A lysine, set in a helix beside a patch of hydrophobic side chains, was the most distinctive residue of the site on the target, a bacterial VapC family toxin from a type II toxin-antitoxin system. The binder was a 121-residue nanobody, numbered sequentially along its chain. All structures and binding changes were predicted by computation, and none was confirmed by measurement.

Target sequence: MPEIFVDTVAWIALVNTRDSLHEKAKEVFANLRRRNYQFVTTEFVFLEFANALSAPDFRAKAAIFIEGLRKSAEIEIIPASSELFRLGFELYKNRSDKEWSIVDCISFIVMEEMKISEAFTEDHHFEQAGFIKLL

Starting nanobody: QVQLVESGGGLVQAGGSLRLSCAASGFTFSNYLVAWYRQAPGKEREWVAAINPKTGSTRYADSVKGRFTISRDNAKNTVYLQMNSLKPEDTAVYYCNVFGLDDDLDIYDYWGQGTQVTVSA

Backbone model:
């Protein structure tokens, strides 16, 4: 079963119809589902997603979306943990030459540990870290 | 196949009331977030009210709290927006929105065509 890591920008694009990537994100997501991909994400990504959609016009949609993802066998959600934070923070500290957020760094740690090479994102930081982006 | 039809708009004097309806076909409201939005001329669309599909709890924008009430009638597959103490600032096209994510990860985000509400001074 092929695996793909899903980044915050992809989740936002799927929920927000006014996002410039909305239609492309829907198309990519549908294609990956038809190809029986397992989607991997983290609770740190969900934290970032929920923070971005805190305004009243999106807050309820974000909550419904996260609850729906938690129920799906196609979605693996890596729990937040102090160990993941620590590993991601070490990468963040050690790559002072990059603009990678700590959430990006945690995502990269998860991808390396799980041997995932593909990311559902348009964020060029994933390419800089050696991954293949699909948005 | 999924259709949302808003109705109940019209012209009303400030201080008056209107009740908007959003009737759905092709799915059932009870499983989805239902919200009302509005768009005034030259402005961005803004959220007005929502009803949570599982808890039945309601939420309102600050500008309409205490004046507007969202409710649902699952037997009629219809959601209502009771608008009281209307102000000229409430003048807008009102849209019904349905949002949800099903067990197959299909995303539902449907909009009606809107109903005009005009509040005269």
């Amino acid at each position: 079963m092929p695996e793909i890591f899903v980044d915050t920008v992809a989740w936002i694009a799927l929920v927000n119809t006014r996002d410039s990537l909305h239609e492309k994100a829907k198309e990519v997501f549908a294609n990956l589902r038809r190809r029986n991909y397992q989607f991997v994400t983290t609770e740190f990504v969900f934290l970032e997603f929920a923070n971005a959609l805190s305004a009243p016009d999106f807050r309820a949609k974000a909550a419904i979306f996260i609850e729906g993802l938690r129920k799906s066998a196609e979605i693996e959600i890596i729990p937040a943990s102090s160990e993941l934070f620590r590993l991601g923070f070490e990468l963040y500290k050690n790559r002072s030459d990059k603009e990678w957020s700590i959430v990006d760094c945690i995502s990269f740690i998860v991808m390396e540990e799980m041997k995932i090479s593909e990311a559902f994102t348009e964020d060029h930081h994933f390419e800089q870290a050696g991954f293949i982006k699909l948005l | 196949q999924v259709q949302l039809v808003e109705s109940g708009g019209g012209l009303v004097q400030a201080g008056g009331s209107l009740r908007l309806s959003c009737a759905a076909s092709g799915f059932t409201f009870s499983n989805y977030l239902v919200a009302w939005y509005r768009q005034a001329p030259g402005k961005e669309r803004e959220w007005v009210a929502a009803i949570n599909p599982k808890t039945g709890s309601t939420r309102y924008a600050d500008s309409v709290k205490g004046r507007f009430t969202i409710s649902r009638d699952n037997a009629k597959n219809t959601v209502y927006l009771q608008m009281n103490s209307l102000k000229p600032e409430d003048t807008a096209v009102y849209y019904c929105n349905v949002f949800g994510l099903d067990d197959d990860l299909d995303i539902y985000d449907y909009w009606g065509q809107g109903t005009q509400v005009t509040v005269s001074a």

In the starting model, that lysine, K61, met the binder's L33, N97, F99 and D109. The nanobody's CDR3 loop extended across the target's hydrophobic patch toward R33, while framework residues met the target's R18, P56 and D57. Every swap below was made in the binder, and the starting design was the first running best.

## Mutant 1

In N97D+D106I, the original N97 had hydrogen-bonded to target K61, and D106 had formed a salt bridge with target R33. The predicted binding outlook was negative. D97 made a salt bridge with K61, but I106 only grazed R33, and binder Y37 lost its hydrogen bond to the target's D57 backbone. The new charge pair apparently did not offset the other changes.

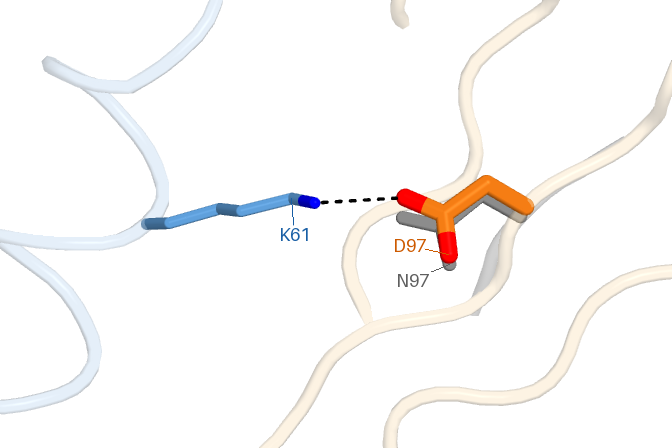
N97D is shown beside target K61, with the old side chain gray, the new one orange and target residues blue. Here and below, any dashes link polar atoms that lie close in one sampled model; only those that persist from model to model count as bonds in the text.

## Mutant 2

L33F+L101F+D106G replaced the CDR1 leucine resting on target A60 and K61, the CDR3 leucine on target F65, G68 and L69, and the aspartate paired with target R33. The variant showed much poorer predicted binding. No reliable pose emerged, so crowding by the two rings was only a possible explanation.

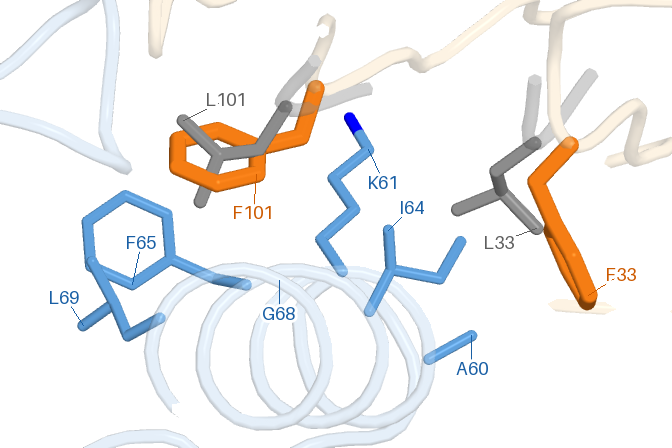
L101F and L33F are shown with target A60, K61, I64, F65, G68 and L69.

## Mutant 3

F99Y+L105I was built from the running best, where F99 lay against target V15, K61 and I64, and L105 against target F29, R33, S72, E74 and I75. It was predicted to be the far weaker binder. Y99 hydrogen-bonded to the V15 backbone but left I64, and I105 left E74. Binder D109 gained a hydrogen bond to target T17, while binder L101 lost target L69. Close packing may have mattered more than the added polar bonds.

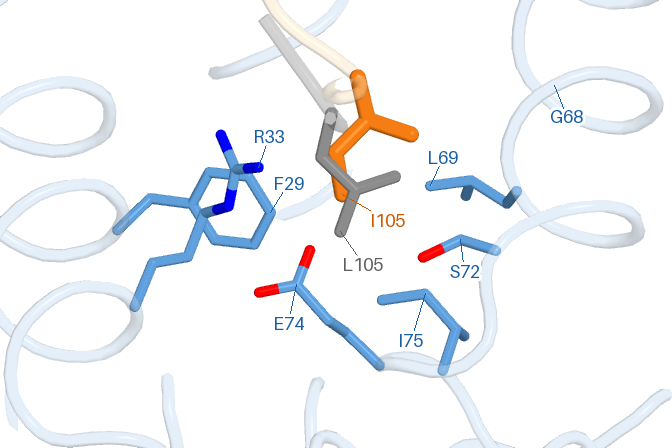
L105I is shown with target F29, R33, G68, L69, S72, E74 and I75.

## Mutant 4

G100H+I107A+D109L altered a glycine that skimmed target I64, an isoleucine seated on target L14, F29 and F65, and an aspartate that touched target T17 and paired with K61. Against the running best, it was computed to be far weaker. Its placement was uncertain, but alanine would plausibly leave much of the isoleucine's hydrophobic site empty.

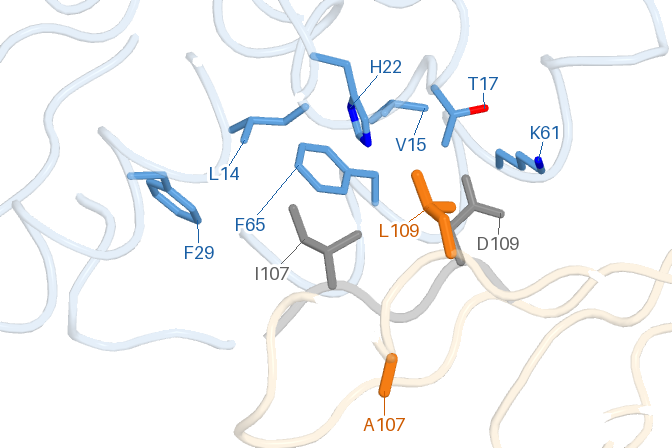
D109L and I107A are overlaid on the earlier pose, with target L14, T17, F29, K61 and F65.

## Mutant 5

L33G+L105Q+D106E changed the leucine on target A60 and K61, the leucine between target F29 and I75, and the partner of target R33. The modelled outlook was strongly negative, with no dependable binding arrangement. Glutamate retained the negative charge, so the removal of two hydrophobic side chains seemed the likelier cause.

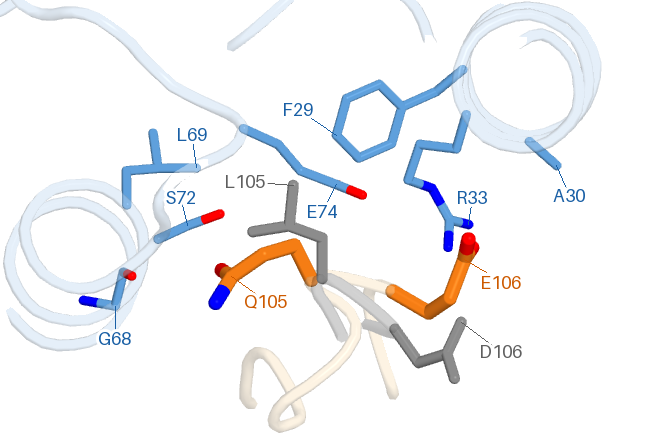
L105Q and D106E are overlaid on the earlier pose, with target F29, R33, S72 and E74.

## Mutant 6

F99W+D106W+D109S replaced the ring on target V15, K61 and I64 and the aspartates paired with target R33 and K61. The variant showed essentially unchanged predicted binding and was not kept. W99 held K61 and I64 and hydrogen-bonded to the V15 backbone, W106 rested on target A30, and S109 still touched target T17. Both salt bridges disappeared, as did hydrogen bonds from binder Y37 and N97. Extra packing by binder L101 and L105, and relief of a like-charge approach between binder K54 and target K71, may have compensated.

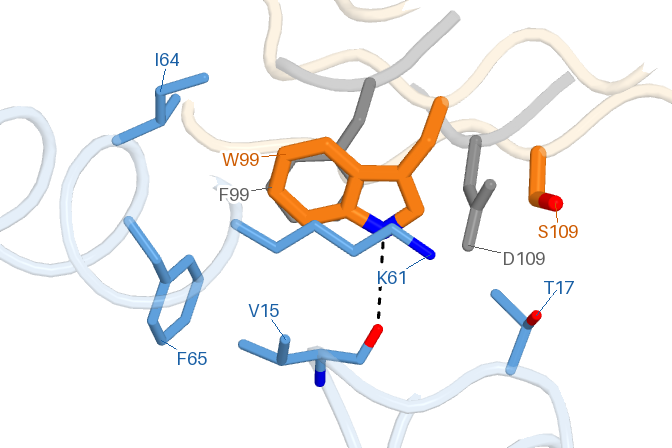
F99W and D109S are shown with target V15, T17, K61, I64 and F65.

## Mutant 7

F99L+L105I exchanged the ring beside target V15 and K61 and the leucine beside target F29 and I75. It was expected to be much the weaker binder, and could not be placed reliably. Its resemblance to mutant 3 cast suspicion on isoleucine, which branches closer to the backbone than leucine, although position 99 had changed both times.

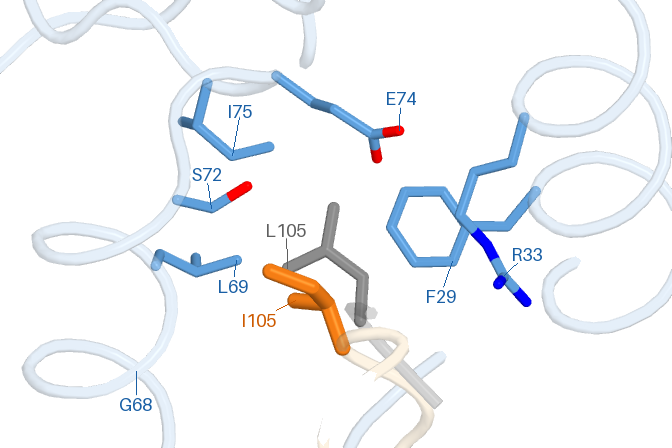
L105I is overlaid on the earlier pose, with target F29, R33, S72, E74 and I75.

## Mutant 8

N97R+G100S+L105M altered the hydrogen-bond partner of target K61, the glycine near target I64 and the leucine against target F29 and I75. Relative to the running best, the prediction was far weaker. No trustworthy pose was available, though an arginine beside K61 could have introduced charge repulsion.

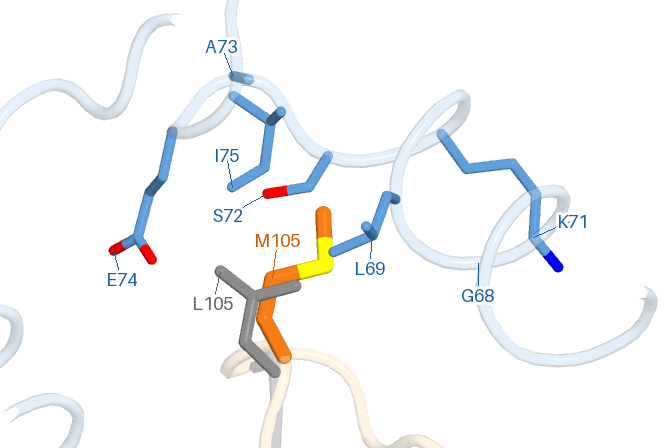
L105M is overlaid on the earlier pose, with target L69, S72, E74 and I75.

## Mutant 9

Before L101I+D104S+D106R, L101 had covered target F65, G68 and L69, while D104 held target R33 through a backbone hydrogen bond and D106 through a salt bridge. The predicted outlook was positive, and this mutant became the running best. I101 kept F65 and G68, S104 kept the backbone bond, and R106 hardly met R33. Binder L105 left R33 and gained target F39 and L69, binder D103 made a backbone hydrogen bond with target S72, and binder F99 lost target I64. A better-seated loop may have outweighed the lost salt bridge, but no single swap could be credited.

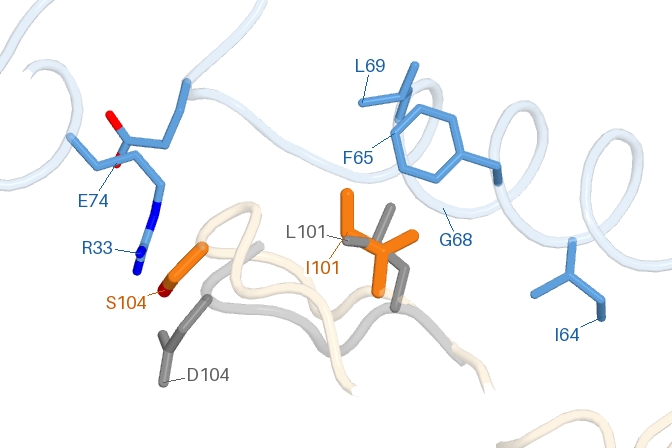
L101I and D104S are shown with target R33, F65, G68 and L69.

## Mutant 10

R59D+I101H+L105W changed a CDR2 arginine that brushed the target's own R59 and A60, the isoleucine on target F65 and G68, and the leucine among target F29, F39, L69 and I75. The variant showed far poorer computed binding. D59 had no stable contact, and H101 only skirted target I64 and G68. W105 lay on F29, F65, G68 and L69, abandoning F39 and I75, while binder F99, D103 and I107 each lost a contact. The bulky ring probably displaced the loop, with the more polar histidine perhaps contributing.

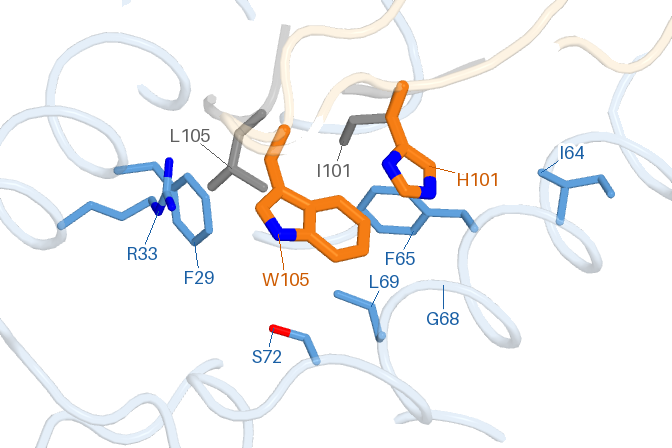
L105W and I101H are shown with target F29, F65, G68 and L69, with the old binder laid onto the new pose.

## Mutant 11

N52I+T55D involved two CDR2 residues, N52 lightly touching target I64 and T55 lacking a consistent contact. It was predicted to be the stronger binder and became the running best. I52 only grazed target A60, and D55 stayed clear of the target. However, binder F99 regained I64, and binder K54 no longer approached target K71. The benefit was probably indirect, since the new side chains' own contacts explained little.

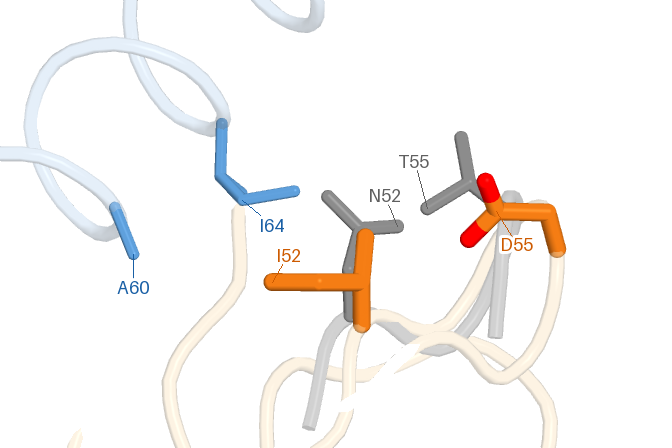
N52I and T55D are shown with target A60 and I64.

## Mutant 12

L33Y+F99E+S104G replaced the leucine on target A60, K61 and I64, the ring on target V15, K61, I64 and F65, and the serine whose backbone bonded to target R33. Compared with the running best, it was modelled as far weaker, without a credible pose. Despite the nearby lysine, glutamate was probably ill suited to such hydrophobic surroundings.

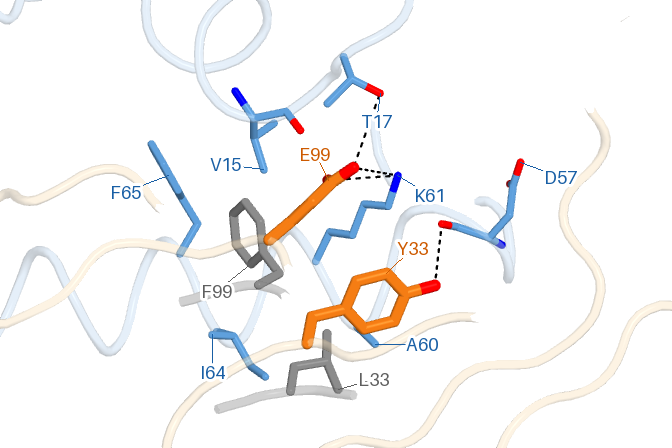
F99E and L33Y are shown with target V15, A60, K61, I64 and F65.

## Mutant 13

F99L+D103Q+I107W altered the same ring, the aspartate with a backbone bond to target S72, and the isoleucine on target L14, F29 and F65. The computed outlook was strongly negative, and the binding geometry was unresolved. Losing aromatic surface at 99 or overfilling the space at 107 could each have contributed.

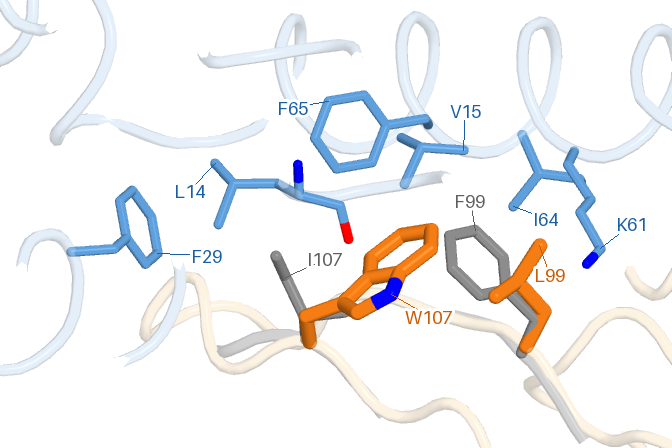
I107W and F99L are shown with target L14, V15, F29, K61, I64 and F65.

## Mutant 14

L33F+L105K exchanged the leucine on target A60, K61 and I64 and the leucine among target F29, F39, L69 and I75. The variant showed much poorer predicted binding and no convincing pose. Burying a lysine there would probably be costly, although L33F had also accompanied the large decline in mutant 2.

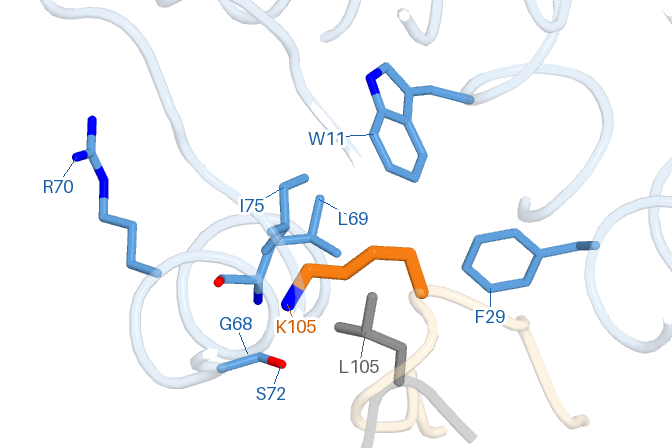
L105K is overlaid on the earlier pose, with target F29, L69, S72 and I75.

## Mutant 15

N97R+F99N+L105G replaced the asparagine bonded to target K61, the ring on target V15 and F65, and the leucine reaching target F39. It was expected to be the far weaker binder. No pose could be trusted, but removing two large hydrophobic contacts while placing a positive charge near K61 offered a plausible explanation.

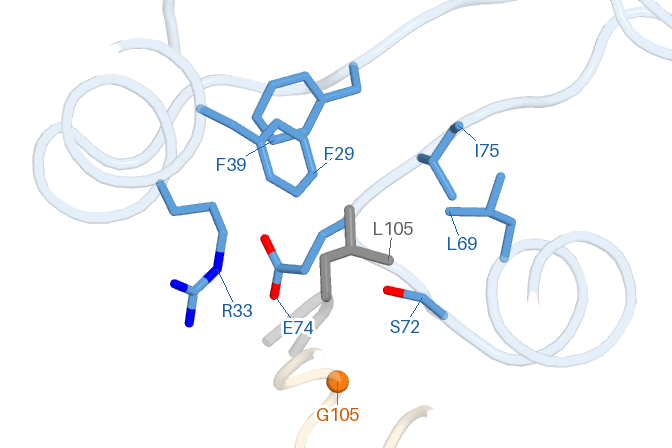
L105G is overlaid on the earlier pose, with target F29, F39, L69 and I75.

## Mutant 16

In F29A+P53I+D103S, the binder's own F29 had made no lasting contact, P53 had rested on target I64, and D103 had made a backbone bond with target S72. Against the running best, the prediction was stronger, and the swaps were kept. Neither A29 nor I53 engaged the target steadily, and S103 preserved the backbone bond. Binder N31 gained a hydrogen bond to target E67, binder Y37 switched from target D57 to K61, and binder I52 settled on I64. Binder F99 left I64, and D109 lost its salt bridge. A repositioning of CDR1 and CDR2 may have produced the gain.

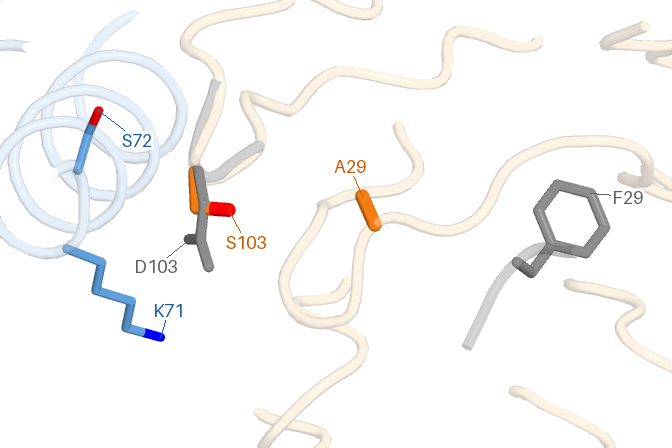
D103S and F29A are shown with target K71 and S72.

## The resulting design

Mutant 16 was the overall best, carrying F29A+N52I+P53I+T55D+L101I+D103S+D104S+D106R. It was predicted to bind far better than the starting design, with a confidently modelled interface, although binder K54 again lay near target K71.

Final nanobody: QVQLVESGGGLVQAGGSLRLSCAASGFTASNYLVAWYRQAPGKEREWVAAIIIKDGSTRYADSVKGRFTISRDNAKNTVYLQMNSLKPEDTAVYYCNVFGIDSSLRIYDYWGQGTQVTVSA

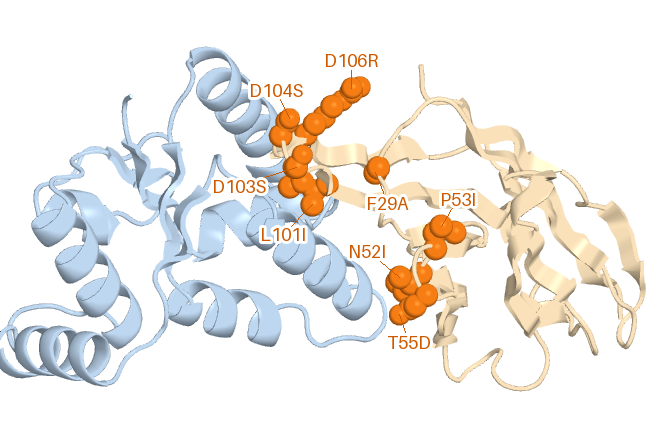
The whole final complex is shown with the target pale blue, the binder pale orange and side chains differing from the start as orange spheres.

The predictions favored a closely fitted hydrophobic CDR3: leucine at 105 against target F29, F39, L69 and I75, isoleucine at 107 against L14, F29 and F65, and an aliphatic residue at 101 over F65 and G68. Position 99 suited an aromatic ring beside target V15 and K61, with phenylalanine retained and tryptophan tolerated in one combination. Binder L33 and I52 covered the helix around target I64.

Polar contacts completed the modelled interface. Target K61 took hydrogen bonds from the neutral binder residues N97 and Y37, binder N31 met target E67, and framework E44 paired with target R18. Serine sufficed at 103 and 104, where the bonds ran through the backbone, and the salt bridges from 106 and 109 appeared dispensable.

The predictions argued against replacing L33, L105 or I107, placing a nonaromatic residue at 99, or putting arginine at 97 beside the target's lysine. Because every swap was tested in combination, these preferences remained inferences from recurring patterns.